Fitting a minibinder to a DNA repair methyltransferase

An arginine stands in the first turn of a helix on our target, the methylated-DNA--protein-cysteine methyltransferase from Sutterellaceae. With two lysines in the preceding loop, it forms a positively charged patch beside a more hydrophobic surface.

The target sequence is: MEEKSVVTMTYQTPCGELLLGTTSGALIQADWVAGWHEATVRARLNRYLGNPVFESGTDPVLEETASQLDDYFAGKRKSFDLPLRFLGTEFQTAVWDSLRKIPFGRVTTYGEIAEAIGKPKAMRAVGIAVGENPFSIIVPCHRVVGRDGSLTGYGGGFDAKRYLLNLEGIRLPSAVQQEFRF

The starting minibinder, 70 residues long, is: MTLVKRIKALIEPFKNDPDAAKGYNKFMKVVGDDDDMEDEYAWLILLAITTSLPGPKGYAAFKKVLDEVQ

This is the structural model for those sequences.
Amino acid sequence: MEEKSVVTMTYQTPCGELLLGTTSGALIQADWVAGWHEATVRARLNRYLGNPVFESGTDPVLEETASQLDDYFAGKRKSFDLPLRFLGTEFQTAVWDSLRKIPFGRVTTYGEIAEAIGKPKAMRAVGIAVGENPFSIIVPCHRVVGRDGSLTGYGGGFDAKRYLLNLEGIRLPSAVQQEFRF
Amino acid sequence: MTLVKRIKALIEPFKNDPDAAKGYNKFMKVVGDDDDMEDEYAWLILLAITTSLPGPKGYAAFKKVLDEVQ
């Protein structure tokens, strides 16, 4: 499907800057500026949307997204109600849908996600898909941790992941020795 | 021969290809020495890596492998 344009807006958080993007009344991007997956996210959007034009601006969905993120960082909101459009494979979408079900203040493992989507042995493929999450914070991939409670890879880096988990009242053992990228 | 081994053979030429080397390195890192992995999971890993590639030439190279082993 081809789209004519994606409207983007940056959003500053205490643990990094997000690029928010909308097309046709739906949020299609909320990813870390200068994060590990920035180029990958752009390439996937170009493939699915037919090389759209990306233009800085705002619209009602971007404004509502920023408002809900404000409330999240202020401790007033624990879940998001936004018109998300997942642009990915069937497998990716299943993984990302499973991430949406992880409650605020709770964590899960890659193995538990693999079980939840009916593919209990697909943990490595799940790990890659979790790393490709198009909606940082809003779809809570930061809530996925190692079975021993260790921090694993995160597109915004370990400091951002630790910040978000701490905001949600989750304390984990130190994982500064572990860094994992896909 | 397992699908993992077949994929490793098909992507070996990508090792020194500046457009595809990132995908090669990522596949080899994720799979490691698990040459006996079940074919379904090897295919899912290849799919996930292919869709994660940022450059169009690297994507096209891996897409060709993905289609060939399907």

That arginine is Arg124, and the lysines are Lys119 and Lys121. The binder meets them with acidic side chains and lays its third helix across target Phe91, Ala125 and Ile128. All structures and binding effects here come from computation rather than experiment. Each mutant is compared with the reference, meaning the best design so far, which at first is the starting sequence.

If p.Leu44Arg + p.Ile49Ala is introduced into the binder, binding is predicted to weaken sharply. In the reference, these third-helix residues rest against target Phe91 and Ile128, respectively, while the mutant has no reliable bound structure. Adding positive charge near lysines and shrinking a hydrophobic contact could both hurt, but the pair does not separate their effects.

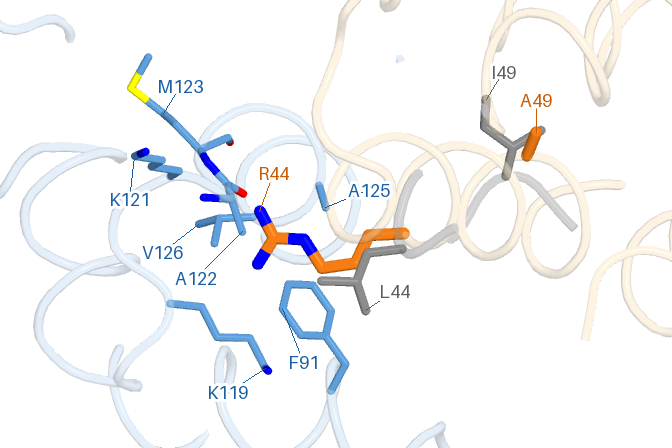
The p.Leu44Arg + p.Ile49Ala mutant overlaid on the reference pose, with old side chains gray, new ones orange, and target residues, including Phe91, Lys119 and Ala125, blue. Throughout, dashed lines are the polar contacts of just the one model drawn; the text counts only contacts that most of the models share.

When p.Glu40Ser is applied, modelled contact with the target should weaken. Binder Glu40, in the third helix, forms a salt bridge with target Lys119. The mutant's placement is uncertain, but a short, neutral serine cannot supply that charge pairing.

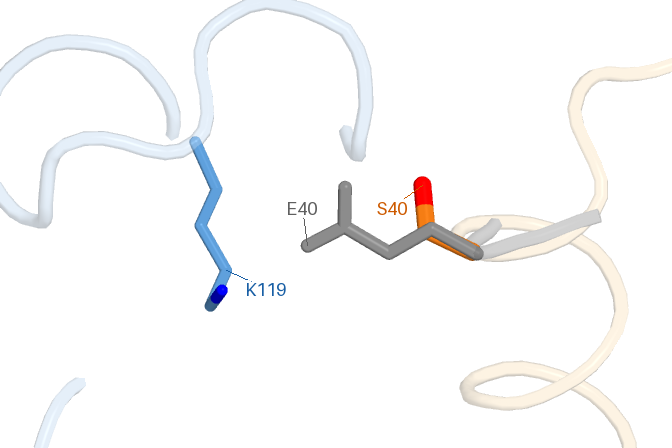
An overlay of p.Glu40Ser beside target Lys119.

It would seem that p.Met37Ile leaves predicted affinity lower. Binder Met37 sits in a loop and only grazes target Arg124, and the mutant has no dependable pose. So faint a contact does not explain the loss.

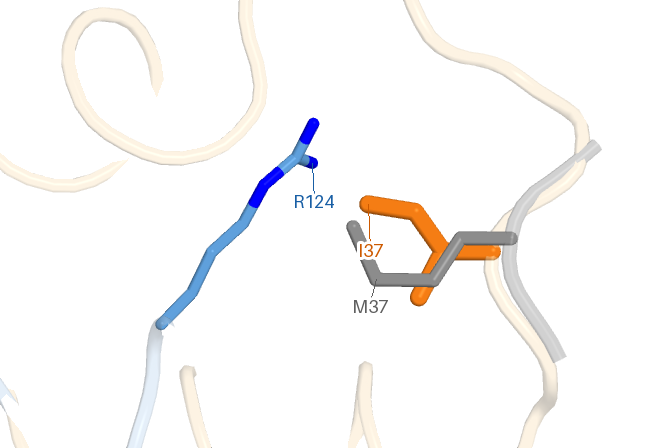
The p.Met37Ile replacement beside target Arg124.

If p.Asp34Leu + p.Met37Ile is introduced, binding is expected to weaken greatly. Binder Asp34, in the same loop, pairs with target Arg124, and the mutant cannot be placed with confidence. Since it fares worse than p.Met37Ile alone, exchanging that salt bridge for a hydrocarbon side chain probably adds to the damage.

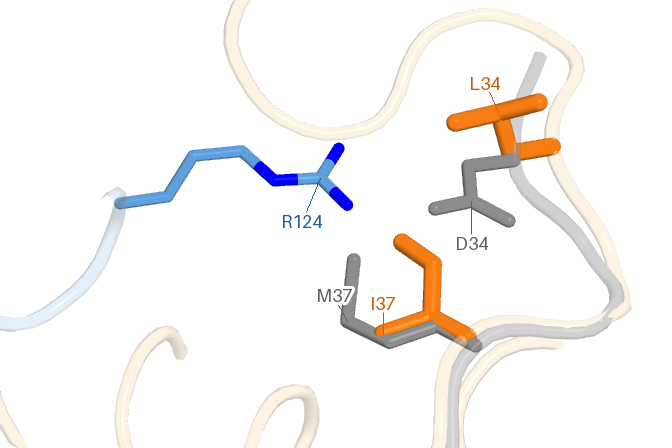
An overlay of p.Asp34Leu + p.Met37Ile beside target Arg124.

When p.Leu44Ser is applied, the computed hold on the target should loosen. Binder Leu44 lies against the ring of target Phe91. No convincing complex emerges with serine, which is presumably too small and polar to cover that surface.

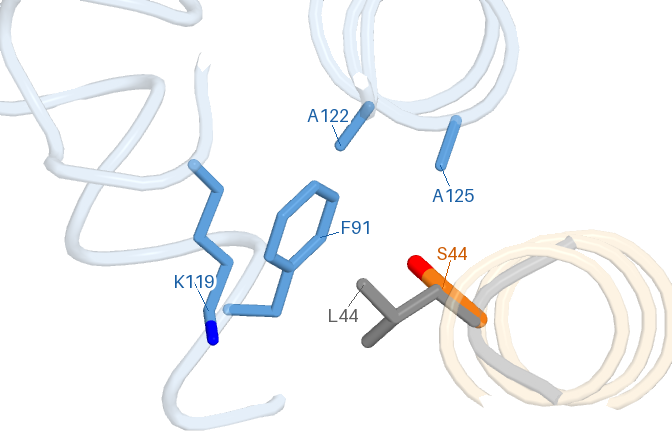
An overlay of p.Leu44Ser near target Phe91, Lys119, Ala122 and Ala125.

It would seem that p.Asp34Glu lowers predicted affinity. Glutamate keeps the charge that binder Asp34 offers target Arg124, yet the mutant's pose is unresolved. With just one methylene added, this suggests that reach or local loop shape matters as well as charge.

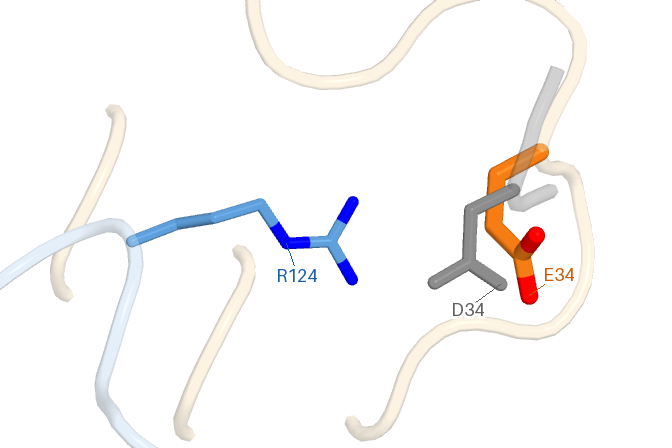
An overlay of p.Asp34Glu next to target Arg124.

If p.Met37Leu + p.Ser52Asn is introduced, modelled binding will weaken. Binder Met37 brushes target Arg124, while binder Ser52, ending the third helix, makes a backbone hydrogen bond with target Thr40 and touches Glu132. Asparagine may crowd that spot, but without a trustworthy structure or either replacement alone, the cause stays open.

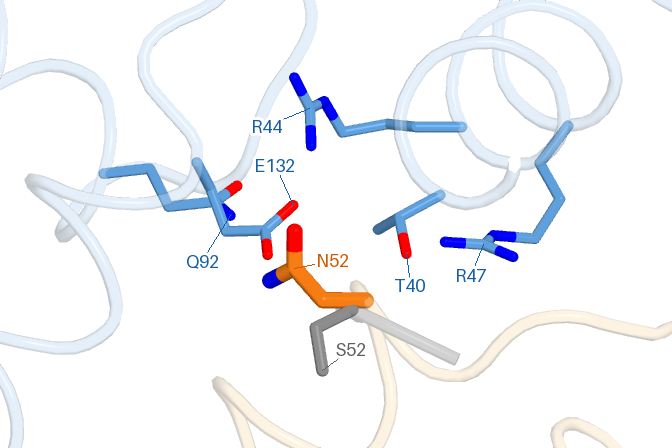
An overlay of p.Ser52Asn among target Thr40, Arg44, Arg47, Gln92 and Glu132.

When p.Glu38Pro is applied, contact is predicted to weaken. Binder Glu38 reaches from its loop to form a salt bridge with target Lys121. Proline removes the charge and constrains the backbone, and either might explain why the mutant finds no clear position.

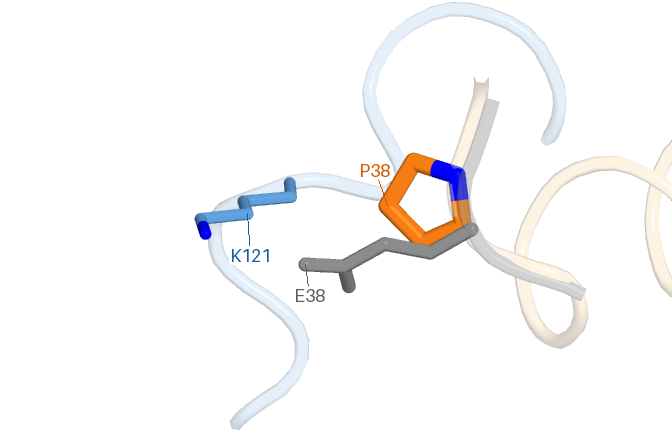
An overlay of p.Glu38Pro beside target Lys121.

It would seem that p.Glu38Asp leaves computed affinity lower. The charge survives, but the shorter aspartate may reach target Lys121 less easily. The modelled complex is too uncertain to confirm this.

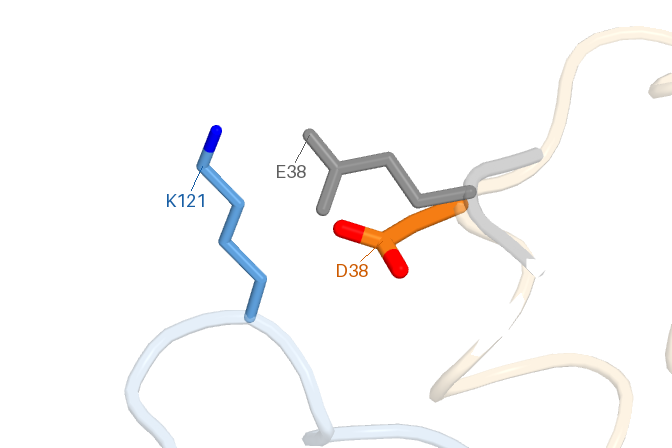
An overlay of p.Glu38Asp beside target Lys121.

If p.Lys26Ala is introduced, binding is expected to weaken. Binder Lys26, in the second helix, leans on target Phe182. Lysine's long carbon chain can cover an aromatic ring, and alanine probably gives that up, although its position is not reliably modelled.

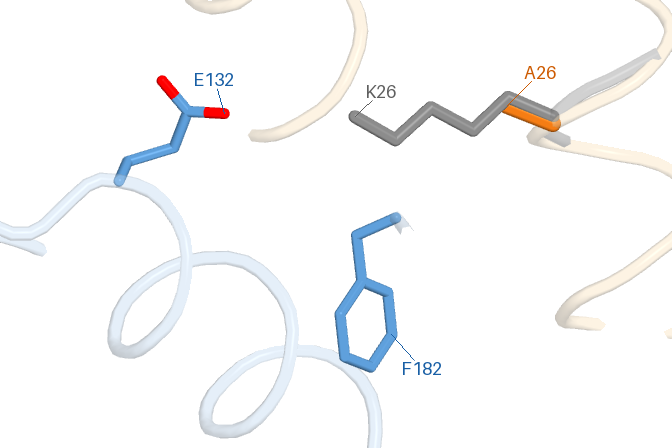
An overlay of p.Lys26Ala near target Glu132 and Phe182.

When p.Ile45Trp is applied, predicted contact should weaken. Binder Ile45, in the third helix, nestles against target Arg124 and Ala125. The mutant has no settled pose, perhaps because tryptophan is too bulky for the space between the helices.

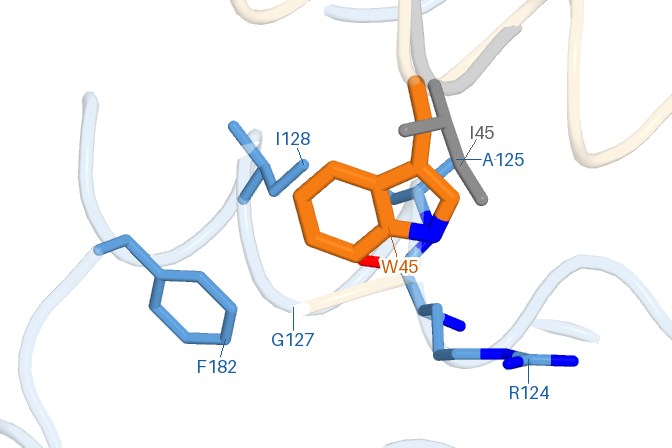
An overlay of p.Ile45Trp near target Arg124, Ala125 and Ile128.

It would seem that p.Pro54Met reduces modelled affinity. Binder Pro54, in the loop after the third helix, sits against target Ala39 and Thr40. Methionine yields no credible complex, possibly because proline's rigid ring helps shape this loop.

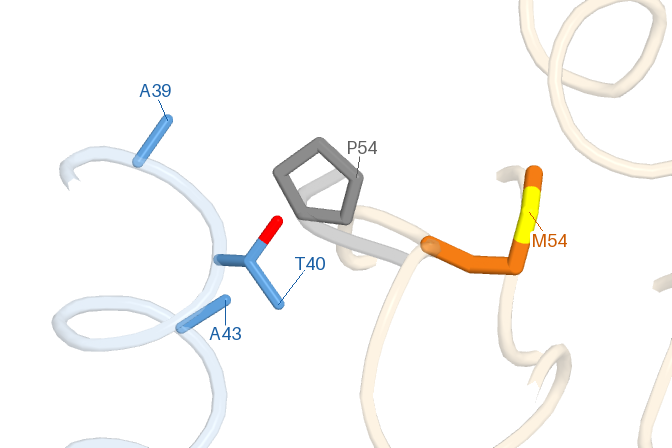
An overlay of p.Pro54Met near target Ala39, Thr40 and Ala43.

If p.Ala48Thr is introduced, binding is predicted to improve greatly. Binder Ala48, in the third helix, touches target Ile128, and threonine keeps that contact while also reaching Ala129. Its modest extra bulk seems to fill space that alanine leaves empty. This mutant becomes the reference.

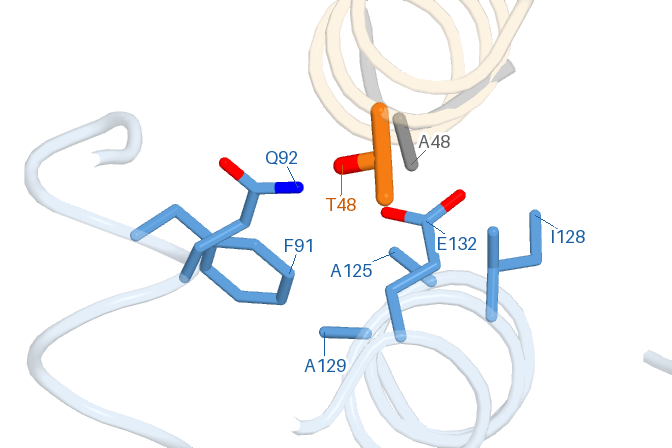
The p.Ala48Thr replacement among target Phe91, Gln92, Ile128 and Ala129.

When p.Lys22Glu + p.Val30Ala is applied, computed contact should strengthen. Both positions lie in the binder's second helix, and residue 22 has no lasting target contact before or after. Val30 rests on target Arg124 and Ile128, with a backbone hydrogen bond to the arginine, whereas alanine only skims them. Elsewhere, binder Ser52 gains a hydrogen bond to target Arg44. The binder may settle differently or benefit from a more negative charge, but neither replacement can be credited alone. Both pass into the reference.

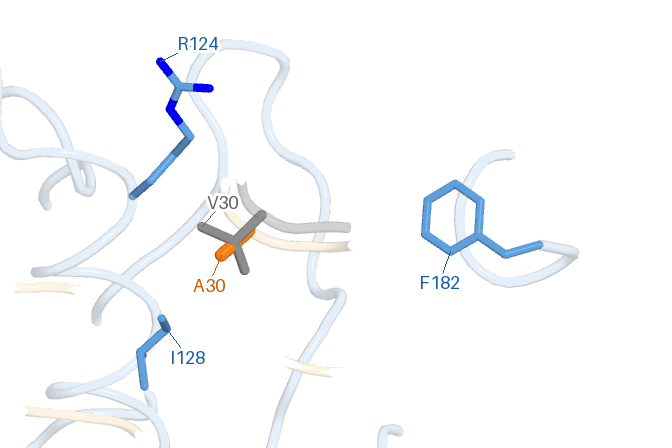
The p.Val30Ala replacement near target Arg124, Ile128 and Phe182.

It would seem that p.Tyr41Glu leaves predicted affinity much higher. Binder Tyr41, early in the third helix, lies against target Lys121 and Ala122. Glutamate retains those contacts, adds packing and a salt bridge with Arg124, and accepts hydrogen bonds from the backbone of Met123, Arg124 and Ala125. The first turn of a helix exposes backbone NH groups and carries a partial positive charge, so the carboxylate probably helps by capping this target helix.

Nearby, binder Glu38 gains packing against target Lys121, as does binder Ile45 against target Arg124, while binder Val31 loses a backbone hydrogen bond with that arginine. Glu41 is carried forward in the new reference.

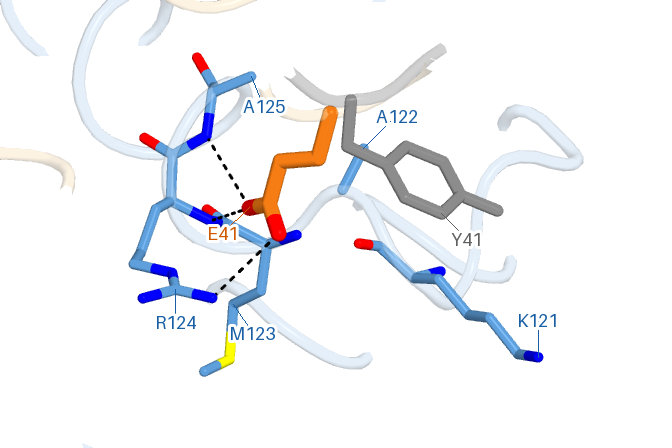
The p.Tyr41Glu replacement beside target Lys121, Ala122, Met123, Arg124 and Ala125.

If p.Leu47Glu is introduced, modelled binding will stay about the same. At this third-helix position, leucine and glutamate both touch target Thr89, which suggests that the contact does not require a fully hydrophobic side chain. The reference keeps leucine.

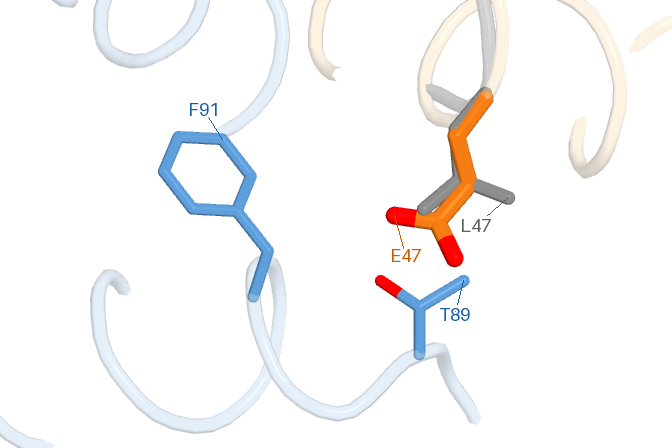
The p.Leu47Glu replacement near target Thr89 and Phe91.

When p.Glu38Asp is applied to the current reference, predicted binding should persist roughly unchanged. Aspartate still touches target Lys121 but loses the salt bridge, and binder Ile45 loses its packing against target Arg124. The same replacement hurts the starting design, so the intervening changes may have made this bridge less important. The reference retains Glu38.

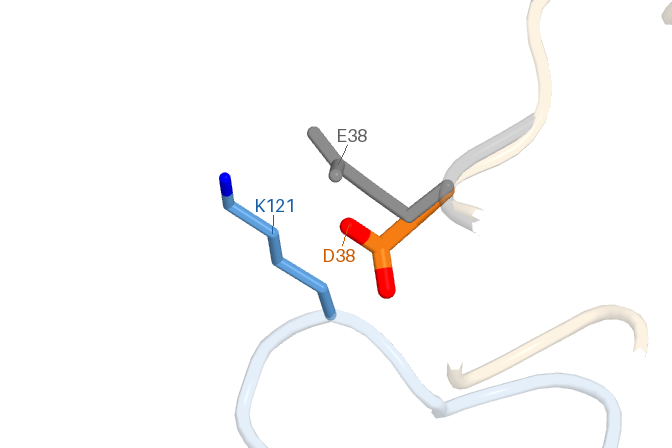
The p.Glu38Asp replacement next to target Lys121.

It would seem that p.Glu41Met leaves computed affinity far lower. Methionine can reproduce neither glutamate's hydrogen bond network with the target backbone nor its salt bridge with target Arg124, and no dependable complex emerges. Together with the tyrosine result, this points to the carboxylate as the useful feature, and Glu41 stays.

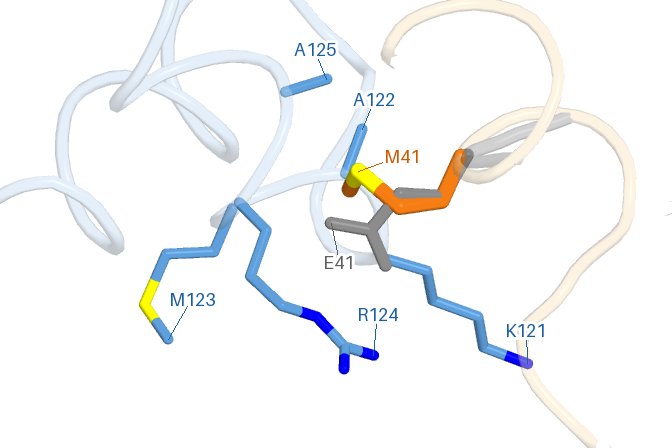
An overlay of p.Glu41Met beside target Lys121, Ala122, Met123, Arg124 and Ala125.

The best design overall carries p.Lys22Glu + p.Val30Ala + p.Tyr41Glu + p.Ala48Thr. It is predicted to bind far better than the start, with a confidently modelled interface.

Its sequence is: MTLVKRIKALIEPFKNDPDAAEGYNKFMKAVGDDDDMEDEEAWLILLTITTSLPGPKGYAAFKKVLDEVQ

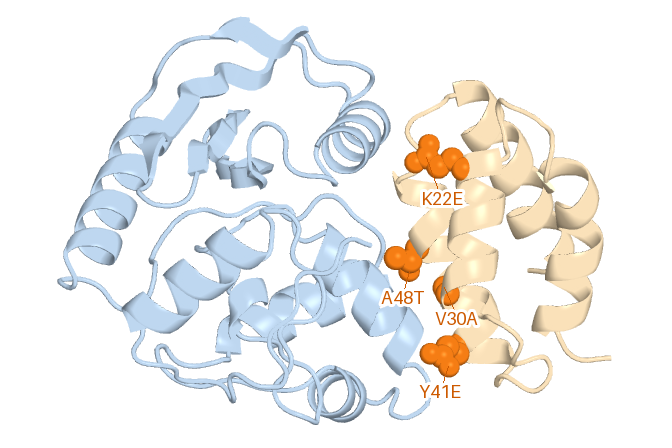
The whole final complex, with the target pale blue, the binder pale orange, and side chains that differ from the start as orange spheres.

For this target, the predictions favor a binder with well-placed acids facing the positive patch. The clearest case is glutamate at binder position 41, which meets both target Arg124 and the backbone around it. Binder Asp34, Glu38 and Glu40 support it by pairing with target Arg124, Lys121 and Lys119, respectively.

They also favor a close fit along the binder's third helix: leucine at 44 against target Phe91, isoleucines at 45 and 49 against target Ile128, and threonine at 48 reaching target Ala129. Further along, binder Thr51 and Ser52 supply hydrogen bonds and Pro54 rests on target Ala39, while binder position 47 accepts leucine or glutamate.

The predictions argue against uncharged side chains in place of those interface acids, a small polar residue at binder position 44, a large aromatic at 45, isoleucine at 37 and methionine at 54. Even exchanging one acid for another deserves care, since its effect can depend on the rest of the interface.